Student: The target is a fibrinogen C-terminal domain-containing protein from Elasmobranchii, possibly just one domain of it.

Its sequence: MATKMGCVLTAIILLAMGAANCDEEIANLHMLPAEERTTRSIRVRPPSGYPKDCSAVRGRSGLHVIKPNGSPPLVVYCQLSRFGGGWTTIQKNIRRTKITWKESWTAYKFGFGNILQDHWLGNEYIFKIISQGNYKVMFLICDSRGRERVAYYDSFAIGNERSGYQLSLGRYSGNAGNALIGTVKSGVHDNMKFSTFDRDQDLSRSNCAQSCKGGFWYNSCYKVNLNSKSIFWYGLCNGNCMLSQILIKPNNVCRRV

The starting nanobody: QVQLVESGGGLVQAGGSLRLSCAASGFIDSIILAHWYRQAPGKEREWVAAIIPIVGSTHYADSVKGRFTISRDNAKNTVYLQMNSLKPEDTAVYYCNVPILRPGKDPSNYWGQGTQVTVSS

The predicted pose of the binder on its target:
């Protein structure tokens, strides 16, 4: 008997109260300048080569070229003005495009979507970036009431493709809740391999990626599901989070002039 | 809607040359980075070359440096891969990949259908 799990959306309409940070983040994405302004930094050829990630990028938040060690050059969104700056975006889901999220292993490996909007950077390139040092991660969630919530993990790594891009997380802090680790064994994402519909590496008897129509570090199946039309973060929003982003930054950016 | 179409593949003897094309319909001024990838039978897809057209910066995998040249025709919405001194191990389906970056457009980071390159010894 095949039973679909975990992706059913229960809509609860709540009146929004409190801070408008998610409204600003959504407005900033829609208020991004014309393509000319958003590509301005890309037009400049740096004299000493491209930076390895956004922590070495100067200028305004937006599109930048980085070249991680052993990687082709990448176009990424750099968050340079909020959260201390220097953050490289590896995932964004604003629910504004026709992206399907139910994509193949190859698509998740090399990335897909629109770098200014809904996208996955690519597991191979995420691996190349975090292999350069000791990285931390921020999960930025807009909850069902439009409030901005963050989960920080002070260590973030994934293994290579042979390891299944296995996730490794450090200590939690923030106000989104520690949903990626939690206390329920079947919902723990830490130490899980990445799964897609065509490469099932979860701990479920069923294919979580197939039934949840996404790609993620599934267990059996999840407490967090961000690569879906129904964005889920346990304790915040049960399939009705308004947006998510995943950003990474090296821990030892320690340069003073 | 933006589409990527690769062409120019074929059968060629070792030491020969081919020129691949990647046409990106529906946008000319929004190509800010283009890649070529290849996938040999039974192998994983691998990166070959990249260009940043505005500044003309080019990058290559070690296995193709000195033999392959990526370029862009400024008058056309097309990226090229000139492949010289071809070897049997260059046999693969070749794909272009363009991260397309337009506000408010549908996602367009697609792989085209690819073009077959076969190098006989």
């Amino acid at each position: 008997m095949a039973t679909k799990m975990g992706c059913v959306l229960t809509a609860i309409i709540l009146l929004a109260m409190g801070a408008a940070n998610c409204d600003e983040e959504i407005a900033n994405l829609h208020m991004l300048p014309a393509e000319e302004r958003t590509t301005r930094s890309i037009r400049v050829r740096p004299p000493s080569g491209y930076p390895k990630d956004c922590s070495a990028v100067r200028g305004r938040s937006g599109l930048h070229v980085i070249k991680p060690n052993g990687s082709p050059p990448l176009v990424v969104y750099c968050q340079l003005s909020r959260f201390g700056g220097g953050w490289t975006t590896i995932q964004k889901n604003i629910r504004r495009t026709k992206i399907t999220w139910k994509e193949s292993w190859t698509a998740y490996k090399f990335g897909f979507g629109n770098i200014l909007q809904d996208h996955w950077l690519g597991n191979e390139y995420i691996f190349k970036i975090i292999s350069q040092g000791n990285y931390k991660v921020m999960f930025l969630i807009c909850d069902s009431r439009g409030r901005e919530r963050v989960a920080y993990y002070d260590s973030f790594a994934i293994g290579n493709e042979r390891s299944g891009y296995q996730l490794s997380l450090g200590r939690y802090s923030g106000n989104a809740g520690n949903a990626l680790i939690g206390t329920v064994k079947s919902g723990v994402h830490d130490n899980m391999k990445f799964s897609t519909f065509d490469r099932d590496q979860d701990l479920s008897r069923s294919n979580c990626a197939q039934s949840c129509k996404g790609g993620f570090w599934y267990n059996s199946c999840y407490k967090v599901n961000l690569n879906s039309k129904s964005i889920f973060w346990y304790g915040l929003c049960n399939g009705n989070c308004m947006l998510s982003q995943i950003l990474i930054k090296p821990n030892n950016v320690c340069r003073r002039v | 809607q933006v589409q990527l179409v690769e062409s120019g593949g074929g059968l060629v003897q070792a030491g020969g040359s081919l020129r691949l094309s990647c046409a990106a319909s529906g946008f000319i001024d929004s190509i800010i980075l283009a890649h070529w990838y290849r996938q040999a039978p039974g192998k994983e897809r691998e990166w070959v070359a990249a260009i940043i057209p505005i500044v003309g910066s080019t990058h290559y995998a070690d296995s193709v440096k000195g033999r392959f040249t990526i370029s862009r025709d400024n008058a056309k919405n097309t990226v090229y891969l000139q492949m010289n001194s071809l070897k049997p191990e260059d046999t693969a389906v070749y794909y272009c990949n363009v991260p397309i970056l337009r506000p408010g457009k549908d996602p367009s980071n697609y792989w085209g259908q690819g073009t077959q390159v076969t190098v006989s010894s």

How does the nanobody sit?

Tutor: The prediction cannot place it reliably. All structures and binding outcomes here are computed, with no affinity measurements behind them. Numbering runs sequentially along each chain rather than following an antibody scheme. Each mutant is compared with the reference, the best design so far, and changes always refer to the binder.

Student: What do A50W in CDR2 and N109S in CDR3 do together?

Tutor: Without a settled pose, neither Ala50 nor Asn109 has a known partner. The mutant is predicted to bind more weakly. Its placement is also uncertain, so contacts cannot tell us whether the bulky tryptophan or the shorter serine is responsible.

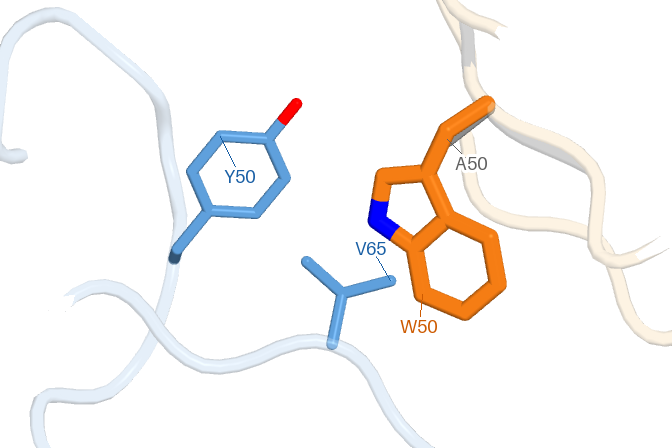
A50W near the target's Tyr50 and Val65, with the old side chain in gray, the new one in orange and target residues in blue. Each close-up shows one of several predicted models, with close polar atoms joined by dashes; the text goes by what most predictions agree on, which may be fewer bonds.

Student: What about L33S, making a CDR1 side chain small and polar?

Tutor: Leu33 has no contacts we can trust yet. Predicted affinity is lower with serine. There is still no dependable pose to explain why.

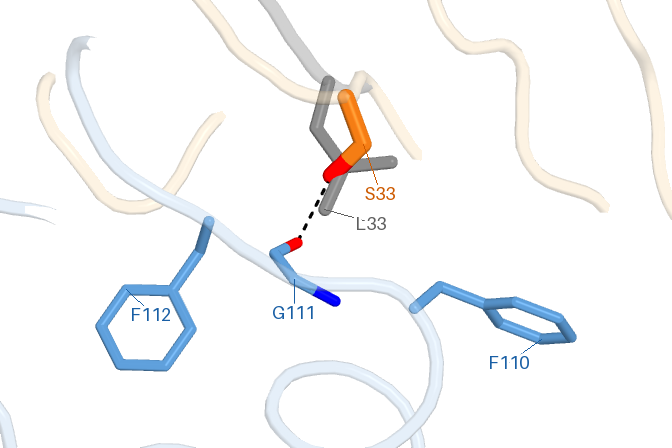
L33S with the target's Phe110, Gly111 and Phe112.

Student: And L33G combined with L101Y in CDR3?

Tutor: Neither leucine can be placed against the target. This pair is predicted to bind more weakly, and its position stays unresolved. We keep the starting design.

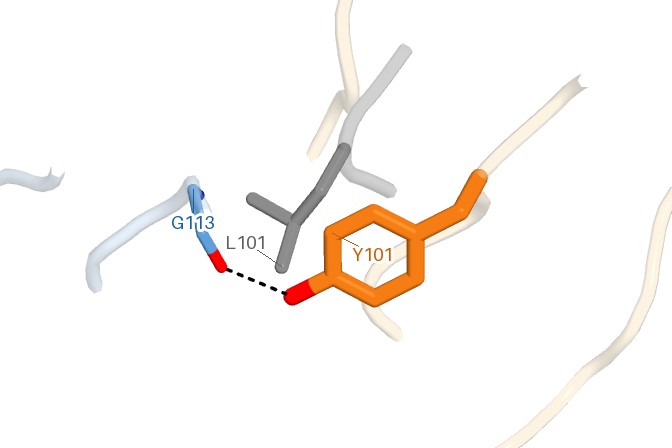
L101Y with the target's Gly113.

Student: What happens with P107A, also in CDR3?

Tutor: Pro107 likewise has no established partner. The mutant is predicted to bind more tightly and becomes the reference. A pose now emerges, with Ala107 against the target's Phe112. Removing proline frees the backbone and restores its NH group, which may let the loop settle onto the surface.

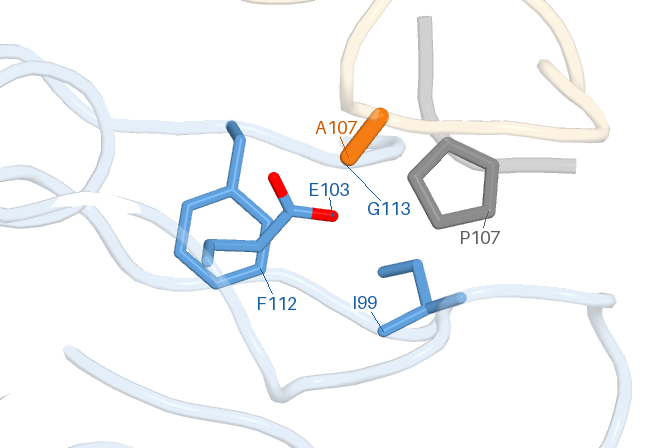
P107A with the target's Ile99, Glu103, Phe112 and Gly113.

Student: How about S57P and H59N in CDR2?

Tutor: Ser57 hydrogen-bonds to the target's Tyr50, while His59 rests against that tyrosine, Lys67 and Pro73. Predicted affinity is far lower, and the pose becomes unreliable. Proline lacks serine's hydroxyl and asparagine lacks histidine's ring, so either change could undermine this patch.

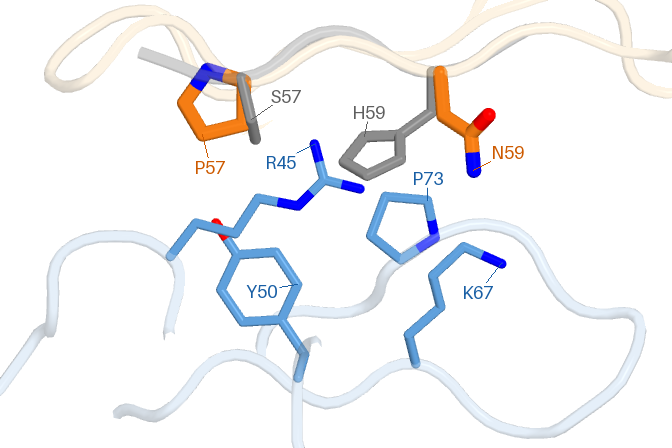
S57P and H59N with the target's Arg45, Tyr50, Lys67 and Pro73.

Student: Suppose we pair S57D with G104Y in CDR3.

Tutor: Ser57 has its bond to the target's Tyr50, and Gly104 makes no lasting contact. The mutant is predicted to bind more tightly, so both changes carry forward. Asp57 keeps the hydrogen bond, lies against the target's Tyr50 and Arg45, and forms a salt bridge with the arginine. Tyr104 finds no steady partner, making aspartate the likelier contributor, though the changes are not separated.

In CDR1, Ser30 gains a hydrogen bond to the target's Glu35 and Ile32 meets its Thr39, although the binder's Asp29 comes near the similarly charged Glu35.

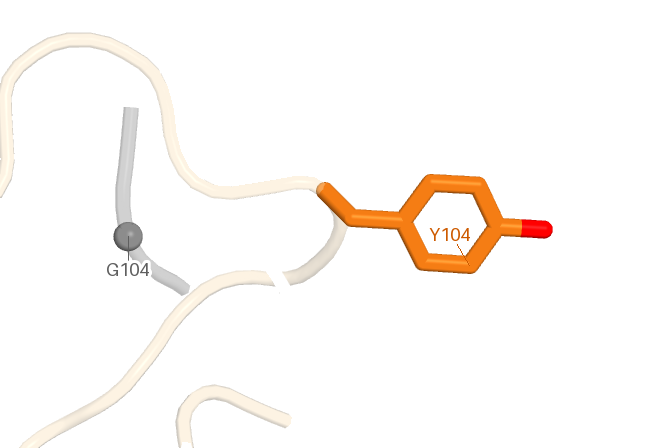
G104Y, with no target residue close enough to be drawn.

Student: What does L101Y do by itself?

Tutor: Leu101 sits against Leu63 on a target strand. With tyrosine, predicted affinity is lower. Tyr101 holds no steady contact, and the binder's Ser30 loses its bond to the target's Glu35. The larger, more polar ring probably fits poorly where leucine did.

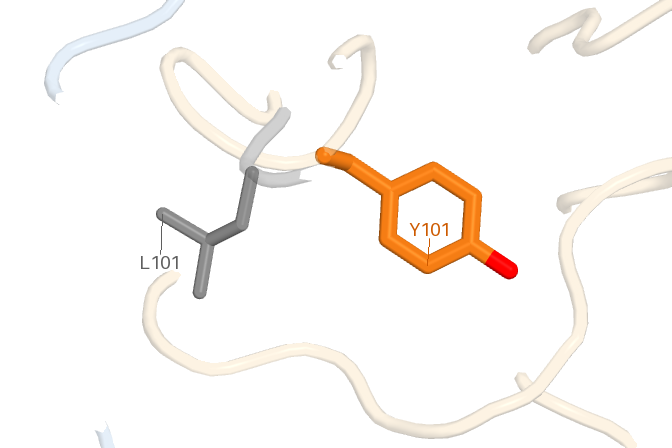
L101Y, with no target residue within drawing range.

Student: What about lengthening CDR2 side chains with V55L and D57E?

Tutor: Val55 lies along the target's Arg43 and Val44, and Asp57 engages its Arg45 and Tyr50. This mutant is predicted to bind much more weakly, with no trustworthy pose. Both changes preserve chemical character, which suggests that length or shape matters at one position or both.

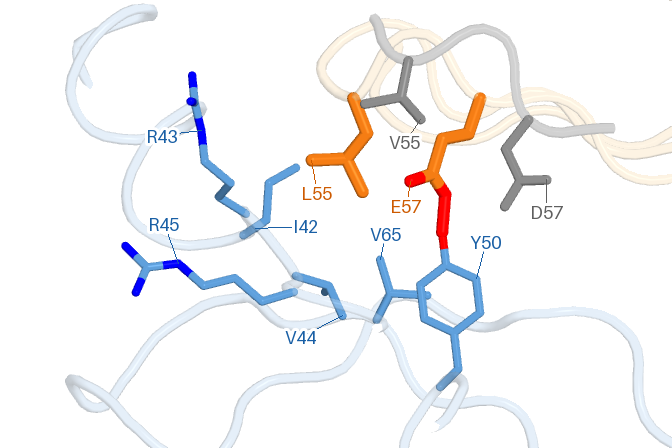
V55L and D57E with the target's Arg43, Val44, Arg45 and Tyr50.

Student: And I52D, putting a charge in the same loop?

Tutor: Ile52 nestles against the target's Tyr50 and Val65. Predicted affinity falls sharply, and the binder can no longer be placed reliably. Aspartate would probably have to shed water against a largely nonpolar patch with little compensation.

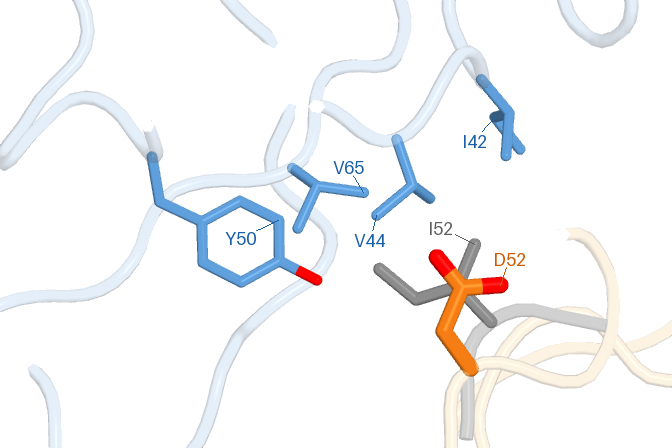
I52D with the target's Ile42, Val44, Tyr50 and Val65.

Student: How do P99I and S108Y in CDR3 fare?

Tutor: Pro99 has no regular partner, and Ser108 only grazes the target's Glu103. Together the changes are predicted to bind far more tightly, giving a new reference. The pose shifts: Ile99 meets the target's Val75 and Ile115, and Tyr108 lies over its Gly113 and Asn114. The backbone of the binder's Ala107 now hydrogen-bonds to the target's Asn114 and to its Ile115 backbone.

Added packing and backbone pairing plausibly explain the gain, though neither change can take sole credit. The CDR1 contacts with the target's Glu35 and Thr39 disappear, including the unfavorable one from Asp29, while the binder's Arg102 approaches another positive residue, the target's Lys98.

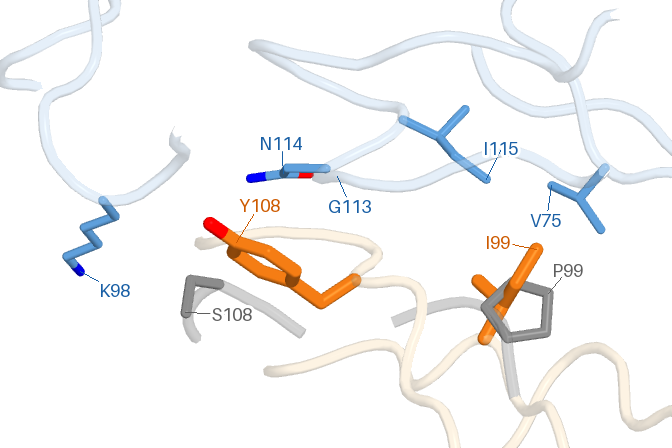
P99I and S108Y with the target's Val75, Gly113, Asn114 and Ile115.

Student: What does H35K do in CDR1?

Tutor: His35 touches the target's Pro72 and hydrogen-bonds to its Pro73 backbone. Predicted affinity is about the same, so the reference stays. Lys35 keeps the Pro72 contact without the bond, and the binder's Arg102 no longer sits near the target's Lys98. The bond may be dispensable, or the loss and relief may cancel.

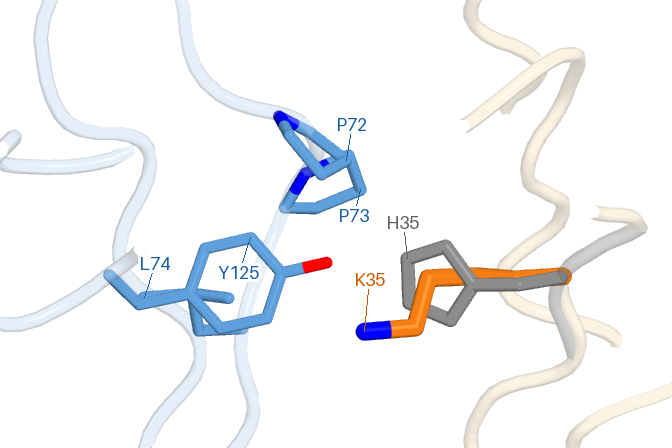
H35K with the target's Pro72, Pro73, Leu74 and Tyr125.

Student: And leucine at two positions, H35L and Y108L?

Tutor: His35 has those same proline contacts, and Tyr108 covers the target's Gly113 and Asn114. The mutant is predicted to bind about as tightly and is not kept. Leu35 still touches Pro72, and Leu108 still touches Asn114. The binder's Ile99 loses the target's Val75, but Lys105 gains a backbone hydrogen bond to the target's Gln117, and the Arg102 charge pairing goes. Neither ring appears essential.

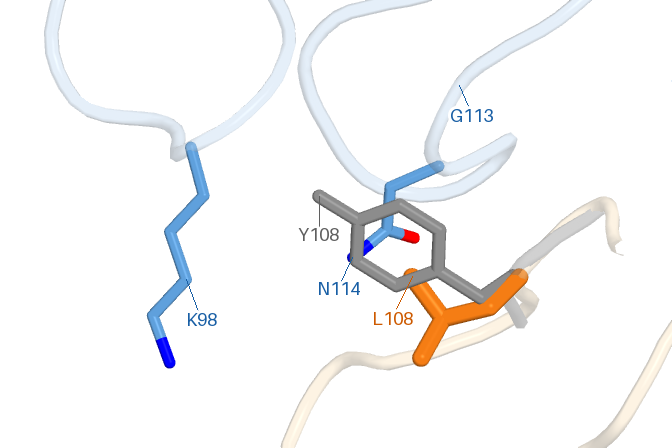
Y108L with the target's Lys98, Gly113 and Asn114.

Student: What about L33M with I99F?

Tutor: Leu33 now lies across the target's Pro73, Leu74 and Val75, and Ile99 against its Val75 and Ile115. Predicted affinity hardly moves, and the reference stands. Met33 keeps leucine's partners and also reaches Val65, whereas Phe99 has no stable contact. The binder's Ile32 loses Val75, and its Arg102 leaves the target's Lys98. Gains and losses may offset each other.

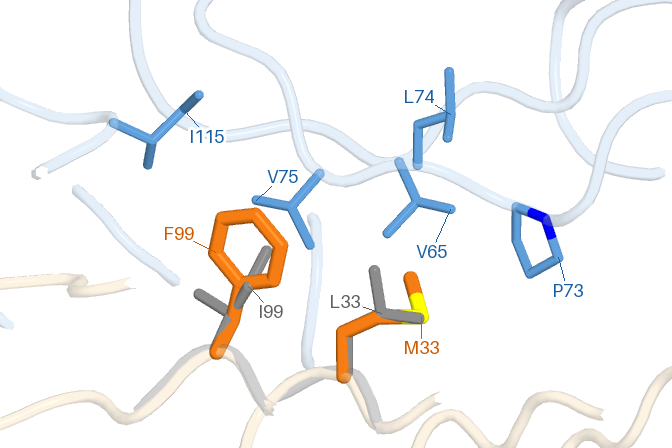
L33M and I99F with the target's Val65, Pro73, Leu74, Val75 and Ile115.

Student: How about the aromatic pair I52F and D106Y?

Tutor: In this pose Ile52 contacts the target's Tyr50 and Pro73, while Asp106 in CDR3 just brushes its Asn114 and Leu116. The mutant is predicted to bind far more weakly. Yet Phe52 keeps its partners and adds Val65, and Tyr106 rests on Asn114 and Gln117.

The cost may lie nearby: the binder's Val55 loses its packing on the target's Arg45, and Ala107 loses the target's Leu116. Either ring could be displacing its neighbors, and easing the Arg102 charge pairing does not make up for it.

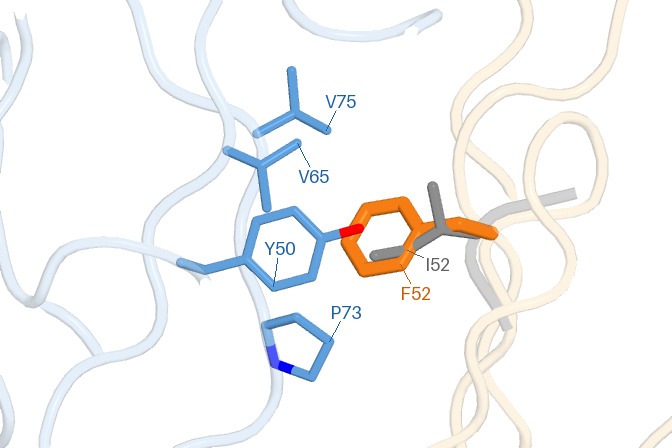
I52F with the target's Tyr50, Val65, Pro73 and Val75.

Student: What if L33G alone removes that side chain?

Tutor: Leu33 spans the target's Pro73 through Val75. Predicted affinity is essentially unchanged, so we keep leucine. Gly33 scarcely reaches Val75. The binder's Ile32 loses Val75, and its His35 and Ala50 lose their links to Pro73, but Ile52 gains the target's Val65 and His59 gains its Pro72. The interface seems able to readjust. Serine's lower predicted affinity came in the unsettled starting design, so that result may not transfer here.

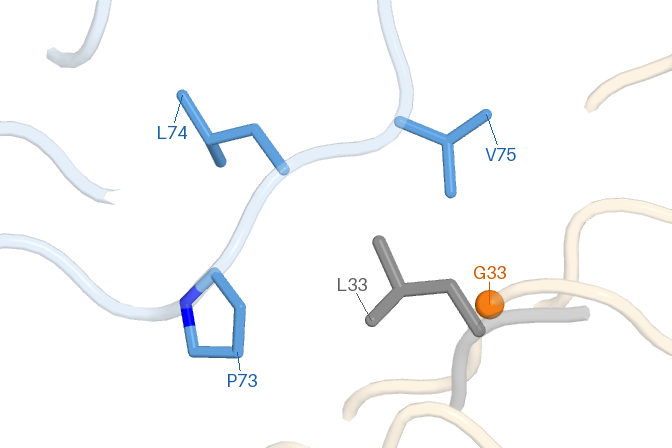
L33G with the target's Pro73, Leu74 and Val75.

Student: And L33I together with Y104E?

Tutor: Leu33 covers that same stretch, while Tyr104 has no steady partner. This mutant is predicted to bind much like the reference, which stays. Ile33 touches the target's Pro73 and Val75 but not Leu74, and Glu104 remains unengaged. The binder's His35 hydrogen bond and Arg102 charge pairing both vanish. Position 104 probably contributes little directly.

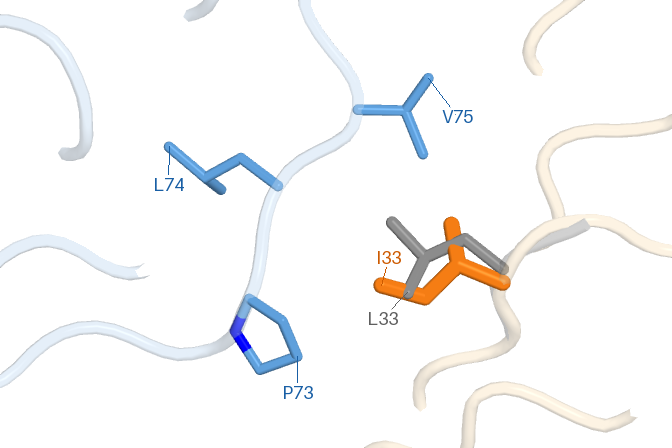
L33I with the target's Pro73, Leu74 and Val75.

Student: What does I32L do in CDR1?

Tutor: Ile32 touches the target's Ile42 and Val75. Predicted affinity stays level, and the change is not adopted. Leu32 retains only Ile42. The binder's Ile52 trades the target's Pro73 for Val65, Ile99 loses Val75, and Arg102 loses its proximity to the target's Lys98. This nonpolar area seems to tolerate modest repacking.

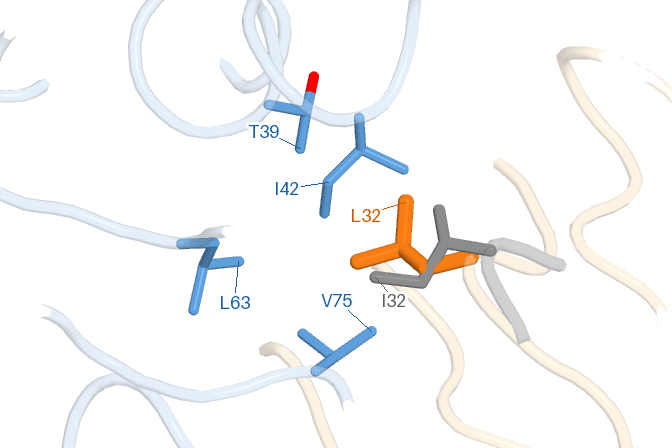
I32L with the target's Thr39, Ile42, Leu63 and Val75.

Student: Which design is best overall?

Tutor: The one carrying S57D, P99I, G104Y, P107A and S108Y. It is predicted to bind far more tightly than the start, and its interface is modelled with confidence.

Its sequence: QVQLVESGGGLVQAGGSLRLSCAASGFIDSIILAHWYRQAPGKEREWVAAIIPIVGDTHYADSVKGRFTISRDNAKNTVYLQMNSLKPEDTAVYYCNVIILRPYKDAYNYWGQGTQVTVSS

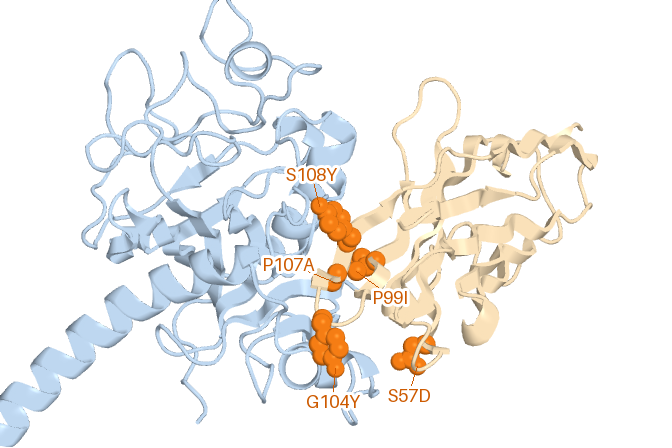
The final complex, with the target in pale blue, the binder in pale orange and side chains that differ from the start as orange spheres.

Student: So what does this target want from a binder?

Tutor: The predictions favor a closely fitted CDR2: isoleucine at 52 against the target's Tyr50 and Pro73, valine at 55 along its Val44 and Arg45, aspartate at 57 pairing with Arg45 and Tyr50, and histidine at 59 against Lys67 and Pro73.

In CDR3, they favor alanine over proline at 107, with its backbone bonding to the target's Asn114 and Ile115. They also favor isoleucine at 99 together with tyrosine at 108, though other hydrophobic residues are tolerated there in combinations. Leucine suits 101, where it ends up against the target's Thr39.

CDR1 covers the target's Pro72 through Val75 and accepts variation at 32, 33 and 35, while Asp29 forms a salt bridge with the target's Arg43. The framework's Tyr37, Arg45 and Trp111 gather around the target's Phe110, though no mutant tests them or Asp29.

The predictions argue against aspartate at 52, tyrosine at 101, and the pairs S57P with H59N, V55L with D57E, and I52F with D106Y. Above all, they favor preserving the CDR2 fit and CDR3 backbone pairing over simply adding bulk.